The target was a putative enzyme of the cupin superfamily from an unclassified Shinella.

Target sequence: MSKSSFHRLHQHGDIVKGMQDIGLSFPDLVLEGNPQEKAHIFYDRPLSQATIGIWESESGTLRFDPYPFDELCIIVEGEVSLVDESGQQDAFKAGDLFIIEKQFRGLWVMPRRLRKFFVELKTA

Starting minibinder sequence: EESAEALFRRLLRLAWRIMRQYGSPEAREMWQRLVNGDPSEEELRELMRVLEELYRRVVREAQ

Structure prediction before any mutation:
């Protein structure tokens, strides 16, 4: 339970407990690899419109059809390539920020371990 | 018999999956109770039953 009005975020999760082993968020969407995930949520109040956390995955490839949320991604380690259905693609590495919108359909490719902060926007 | 630690991890993984796949407010609440609430083994067993029912419901409603 937070007692402060400001909070430092740590890229490896809670400073005591680290990140939780969450397995696979989308097991049926994995095309390649075994992209086991870890995560920690720093901020998620009942009335807030956003969830803020840190997420880490081993290498792998998923195909989303579609992605379920609008999400700001802030890459701190590794890289990810997105390839949409039209063949448009881009890659993001440590220090990059990008938004993935719900309704994205395509590939999420992680050639090595990826760690990112995220801001997931809640929708009704 | 599954240990309390193994049960806790299985609950966390299921709650996360429901949150990410379905956007469930109930699963987000369960996540908070698991991570921040330091639940007893007895509470974990009750939460597993509740979360499994929630999962079946959200899957059914999405179809």

All structures and outcomes described here came from computer prediction, not measurement, and real binding may differ.

## Mutant 1

L12K, R17K and R28L altered both of the binder's first two helices. Leu12 had packed on target Gln20, Arg17 had hydrogen-bonded to the backbone of target Leu24, and Arg28 had formed a salt bridge with target Glu120.

With the starting design as the baseline, these mutations lowered predicted affinity. No reliable binding pose emerged. Burdening a packing position with charge while removing a salt bridge may have contributed.

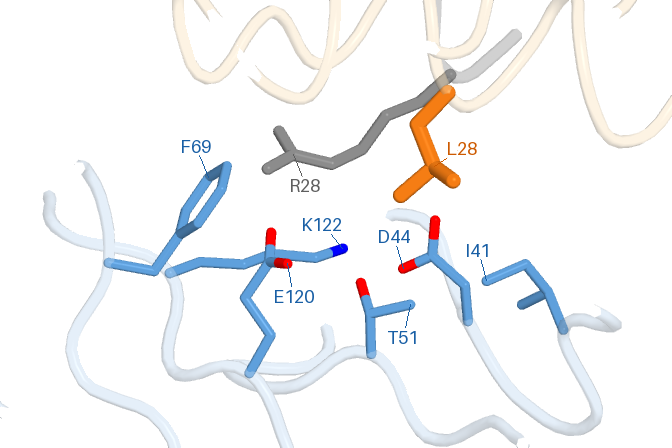
R28L near target Asp44, Glu120 and Lys122, with the old side chain gray, the new one orange and target residues blue. Dashes in these pictures mark polar contacts in a single prediction; the text follows the consensus of the predictions, so the two can differ.

## Mutant 2

R17F, Q21V and R28H replaced the same two arginines and binder Gln21, which had hydrogen-bonded to the backbone of target Ser25 and packed on Phe26.

The predicted result was a loss of binding relative to the baseline. The binder's placement became uncertain, perhaps because phenylalanine and valine side chains cannot hydrogen-bond to the target's backbone.

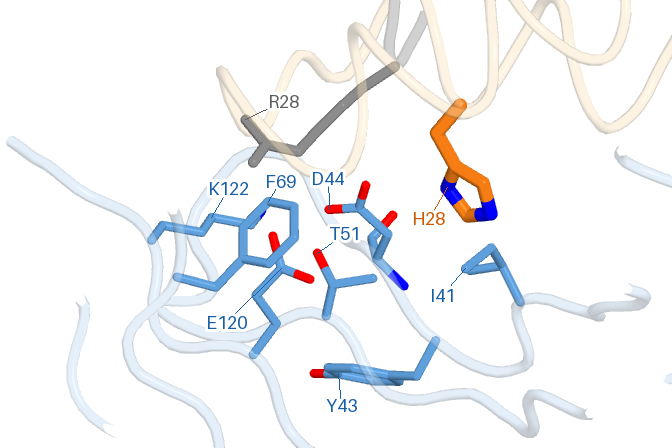
R28H near target Asp44, Glu120 and Lys122.

## Mutant 3

R13M, W16F, W31D and V35Q came next. Arg13 had paired with target Asp21, both tryptophans had packed on target Ile22 and Ile41, and Val35 had grazed target Lys17.

Predicted affinity was lower than the baseline's, and no dependable complex formed. Aspartate facing two isoleucines was a plausible cause, though the four mutations could not be separated.

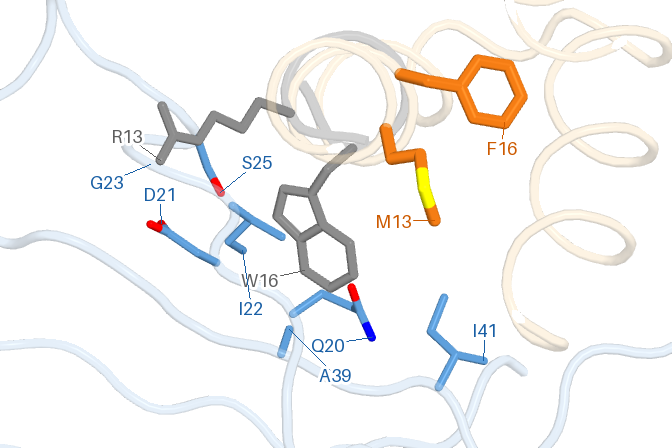
W16F and R13M overlaid on the baseline pose, near target Asp21, Ile22 and Ile41.

## Mutant 4

R20N and Q21L in the first helix were joined by Q32K in the second. Arg20 had hydrogen-bonded to target Tyr67 and formed salt bridges with Glu71 and Glu120. Binder Gln21 had met target Ser25 and Phe26, while binder Gln32 had only brushed target Ile41 and Asp44.

Overall, this was a predicted setback, with no settled pose. Asparagine may have been too short to fill the space left by arginine.

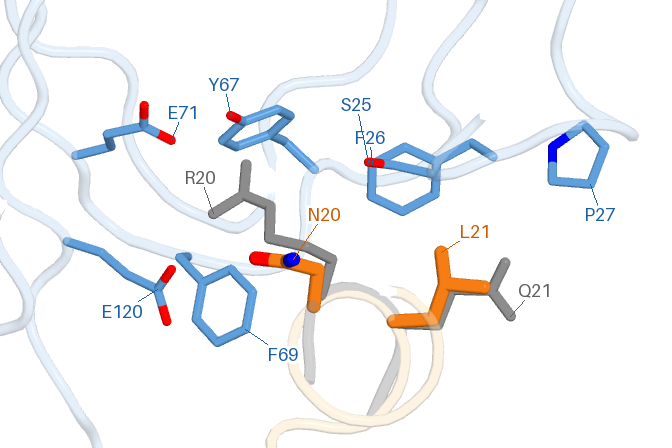
R20N and Q21L overlaid on the baseline pose, near target Ser25, Phe26, Glu71 and Glu120.

## Mutant 5

L12D, M19D and Q32F replaced a leucine resting on target Gln20, a methionine resting on target Ile41, and the peripheral binder Gln32.

The combination reduced predicted affinity from the baseline. Its pose was unresolved. Two aspartates at packing positions probably made poor substitutes, since shielding a charge from water is costly.

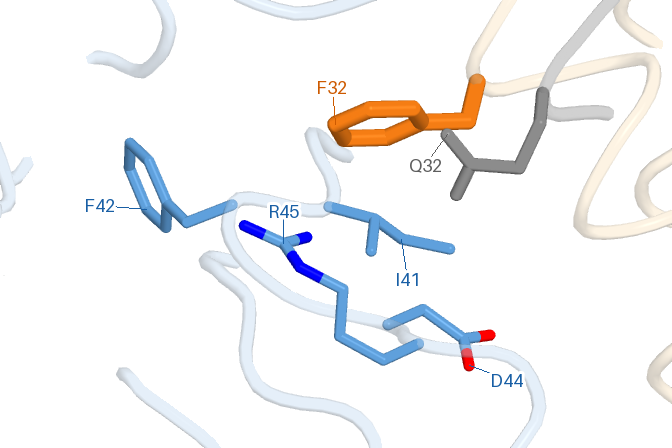
Q32F near target Ile41, Asp44 and Arg45.

## Mutant 6

R17H, Q21Y and Q32E changed two binder residues that had bonded to the target backbone, Arg17 at Leu24 and Gln21 at Ser25, along with the lightly engaged Gln32.

Modelled binding showed a gain, and this mutant became the baseline. His17 took over the bond to the backbone of target Ser25, Tyr21 packed on target Phe26, and Glu32 made no lasting contact. Elsewhere, binder Arg28 gained packing on target Asp44, while binder Trp16 and Arg20 each lost a hydrogen bond. Keeping a backbone bond beside an aromatic contact may have suited this target loop.

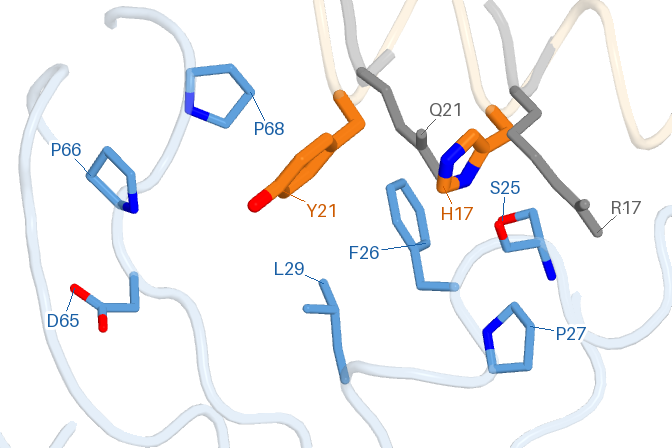
Q21Y and R17H near target Ser25, Phe26 and Pro68.

## Mutant 7

R9K, R13G and R20M removed three arginines from the first helix. Arg9 had skimmed target Gln20 and Asp21, and Arg13 had lain along target Ile22 to Ser25. Arg20 had paired with target Glu71 and Glu120, but close to the like charge of Lys116.

Predicted affinity was higher, making this the new baseline. Lys9 packed along target Asp21 to Gly23, with a salt bridge to Asp21 and a hydrogen bond to Gln36. Gly13 made little contact, Met20 packed on target Phe118 and Glu120, and binder Leu12 gained target Ile22. Glycine may have let the helix settle closer, while methionine offered reach without charge repulsion.

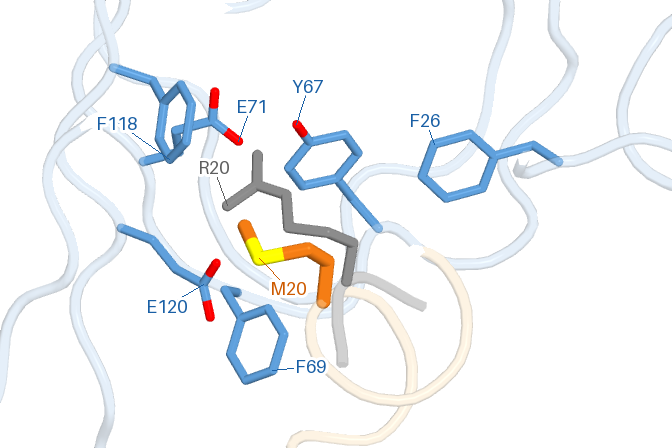
R20M near target Glu71, Phe118 and Glu120.

## Mutant 8

K9Y, W16Y and V35Y introduced three tyrosines. Lys9 had held target Asp21 and Gln36, and Trp16 had covered a largely nonpolar patch including target Ile22, Ala39, Trp55 and Phe118. Val35 had packed on target Gln20 and made a backbone hydrogen bond with target Lys17.

The prediction amounted to a major setback, without a trustworthy pose. Likely liabilities included the missing lysine charge and a hydroxyl directed into the nonpolar patch.

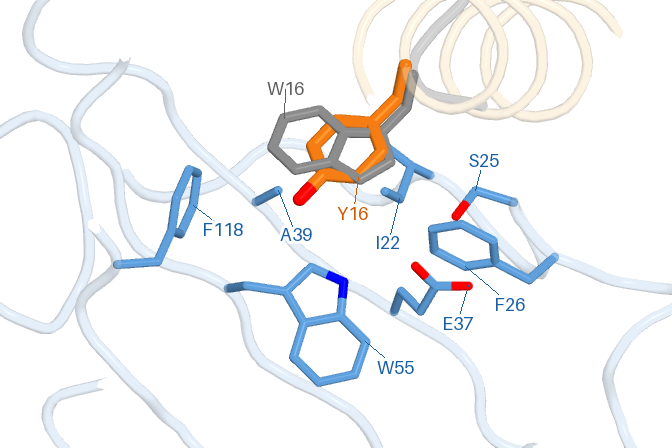
W16Y overlaid on the baseline pose, near target Ile22, Ala39, Trp55 and Phe118.

## Mutant 9

F8Y, K9Y and R28N replaced Phe8, which had scarcely reached target Gln20, and two binder residues in salt bridges: Lys9 with target Asp21 and Arg28 with target Asp44.

Against the baseline, these mutations sharply lowered predicted affinity. No convincing arrangement was found, possibly because neither replacement could sustain its salt bridge.

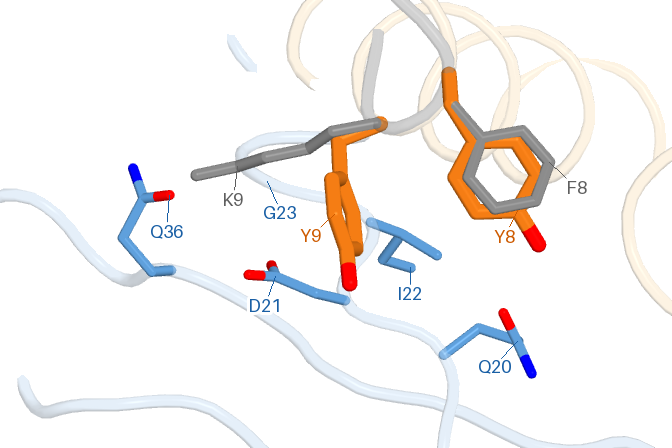
K9Y and F8Y overlaid on the baseline pose, near target Gln20, Asp21 and Gln36.

## Mutant 10

K9R, L12A and Y22F all fell in the first helix. Lys9 had bonded to target Asp21 and Gln36, Leu12 had packed on target Gln20 and Ile22, and Tyr22 had lightly touched target Phe69.

Computed binding showed a loss relative to the baseline. Arg9 kept the salt bridge but not the bond to target Gln36, Ala12 reached only target Ile22, and Phe22 had no steady contact. Binder Trp31 also lost target Ile41. Charge alone apparently did not reproduce lysine's fit, though the smaller alanine could equally have been responsible.

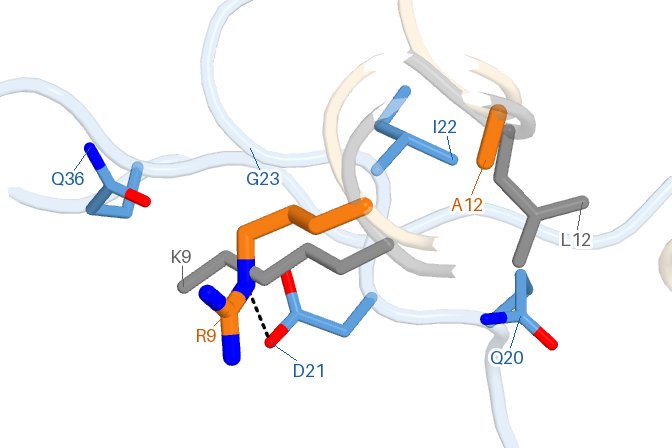
K9R and L12A near target Gln20, Asp21, Ile22 and Gln36.

## Mutant 11

F8R alone replaced the phenylalanine at the fringe of target Gln20.

Predicted affinity was higher than the baseline's, and the mutation was carried forward. Arg8 hydrogen-bonded to target Gln20, and binder Asn36 gained a bond to target Lys17. A long hydrogen-bond donor probably suited the glutamine's amide better than a nonpolar ring did.

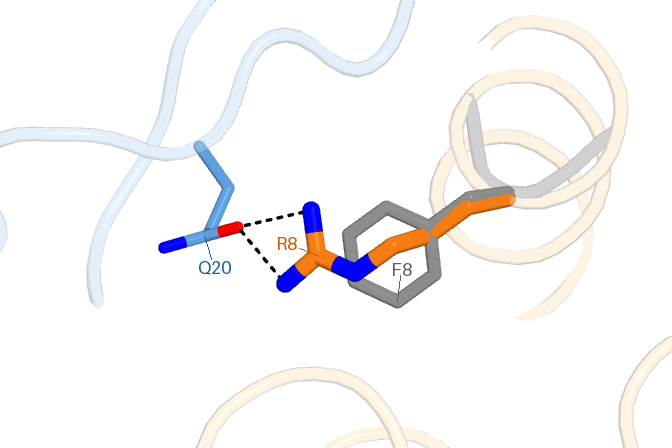
F8R beside target Gln20.

## Mutant 12

R8Y, L12F, H17Q and M20Y ran along the first helix. Arg8 had bonded to target Gln20, Leu12 had packed on target Ile22, His17 had bonded to the backbone of target Ser25, and Met20 had rested on target Phe118 and Glu120.

Together they were a large predicted setback. Tyr8 and Gln17 lost those hydrogen bonds, Phe12 added target Gln20, and Tyr20 traded target Phe118 for Phe69. Binder Lys9 also lost packing on target Ile22 and Gly23, suggesting that the added rings displaced the helix.

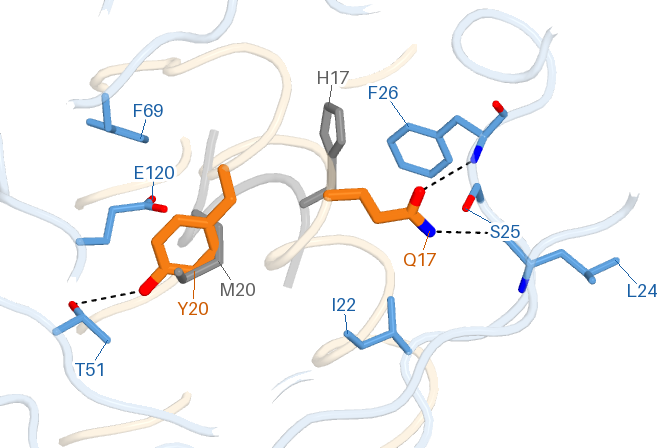
M20Y and H17Q near target Ser25, Phe26, Phe69 and Glu120.

## Mutant 13

L12S, H17Q and M20H revisited the binder residues that had faced target Ile22, Ser25 and Phe118, respectively.

These mutations left predicted affinity far below the baseline. Yet Ser12 still touched target Ile22, Gln17 kept the backbone bond, and His20 added a bond to target Glu120. The local contacts did not explain the drop. It may have reflected losses elsewhere, as binder Arg8 released target Gln20 and binder Lys9 lost packing on target Asp21 and Ile22.

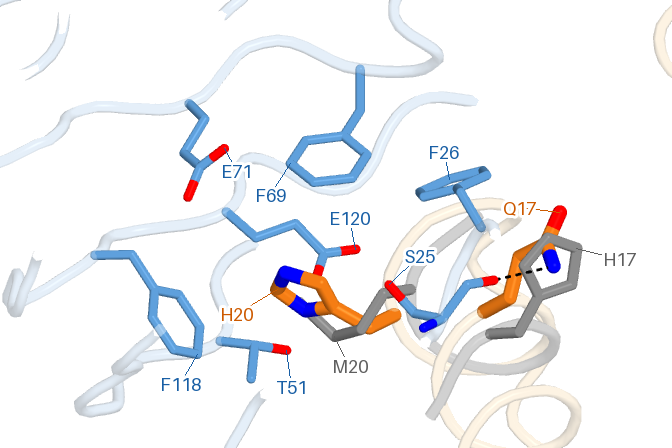
M20H and H17Q near target Ser25, Phe118 and Glu120.

## Mutant 14

L12Q, V35M and N36G altered the leucine on target Ile22 and two second-helix residues bonded to target Lys17, of which Val35 had also packed on target Gln20.

The modelled result was a steep loss of binding, and the pose became indeterminate. A polar group against the isoleucine and removal of the asparagine side chain could both have mattered.

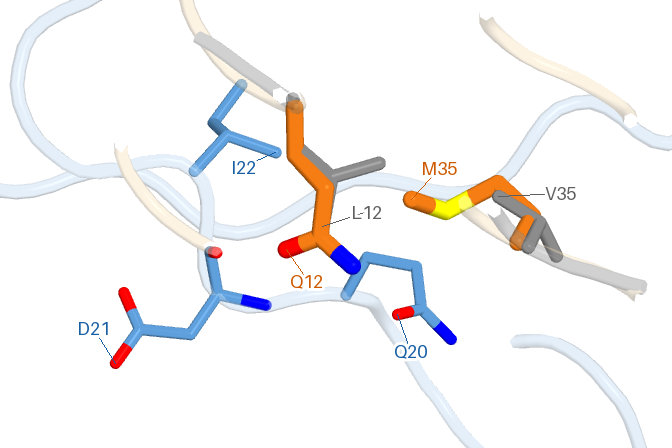
V35M and L12Q overlaid on the baseline pose, near target Gln20, Asp21 and Ile22.

## Mutant 15

A4V, W16F, Y21Q and M48E spanned the first and third helices. Ala4 and Met48 had made no steady target contact. Trp16 had filled the nonpolar patch, and Tyr21 had packed on target Phe26 and Pro68 and bonded to the backbone of Pro66.

Predicted affinity was higher, and this mutant became the baseline. Phe16 retained target Ile22, Ser25, Ala39 and Trp55, but not Phe26, Ile41 or Phe118. The restored binder Gln21 kept the packing without the bond, while Val4 and Glu48 stayed off the interface. Fewer contacts did not explain the gain. W16F had also appeared in mutant 3, so its value may have depended on the accompanying mutations.

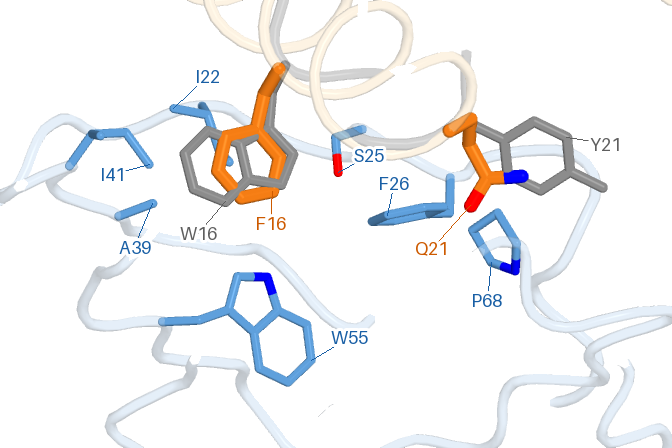
W16F and Y21Q near target Ile22, Phe26, Trp55 and Pro68.

## Mutant 16

R8I alone replaced the arginine that had hydrogen-bonded to target Gln20.

This was a severe setback in predicted binding. Ile8 made no steady contact, and new packing by binder Met20 on target Ile41 and Phe69 did not compensate. As with F8R, the result suggested that position 8 benefited from a donor able to reach the glutamine.

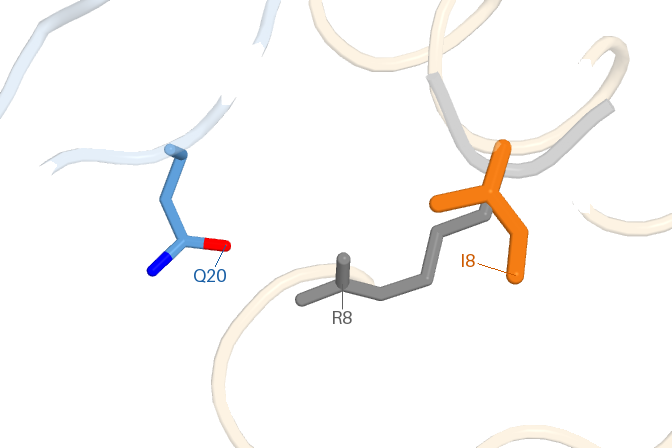
R8I beside target Gln20.

## Mutant 17

V59A shortened a third-helix residue that had made no steady target contact.

The mutation kept predicted affinity near the baseline and was not adopted. Ala59 likewise stayed clear of the target, which probably explained the neutral result, although binder Gln21 lost its packing on target Phe26.

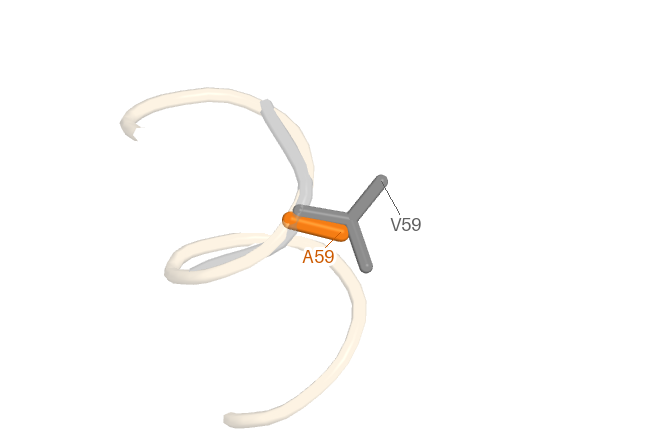
V59A, with no target residue near enough to be drawn.

## What the predictions favored

Mutant 15 was the best design overall, with a confidently modelled interface and predicted binding far better than the starting design's. It carried A4V, F8R, R9K, R13G, W16F, R17H, R20M, Q32E and M48E.

Final sequence: EESVEALRKRLLGLAFHIMMQYGSPEAREMWERLVNGDPSEEELRELERVLEELYRRVVREAQ

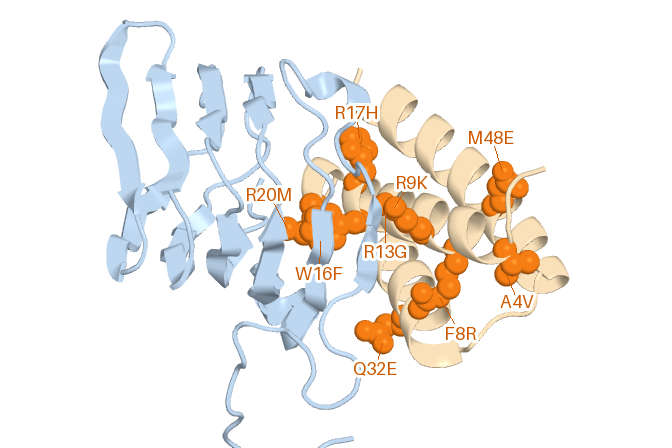
The final complex, with the target pale blue, the binder pale orange and side chains that differ from the start shown as orange spheres.

The predictions favored a nonpolar center: binder Leu12, Phe16, Met19 and Trp31 over the target strands bearing Ile22, Ala39, Ile41 and Trp55, with flexible Met20 on target Phe118. Tiny Gly13 was accommodated beside this center, and binder position 21 accepted glutamine or tyrosine against target Phe26.

Around it, they favored well-placed polar groups: Arg8 for target Gln20, Lys9 for target Asp21 and Gln36, His17 for the backbone of target Ser25, and Arg28 for target Asp44. Binder Val35 and Asn36 held target Lys17.

They disfavored charged or polar replacements in the center, tyrosine at binder position 9, and giving up Leu12, Arg28 or Val35. Only the preference at position 8, for arginine over phenylalanine or isoleucine, rested on single mutations; the other interface preferences were inferred from combinations.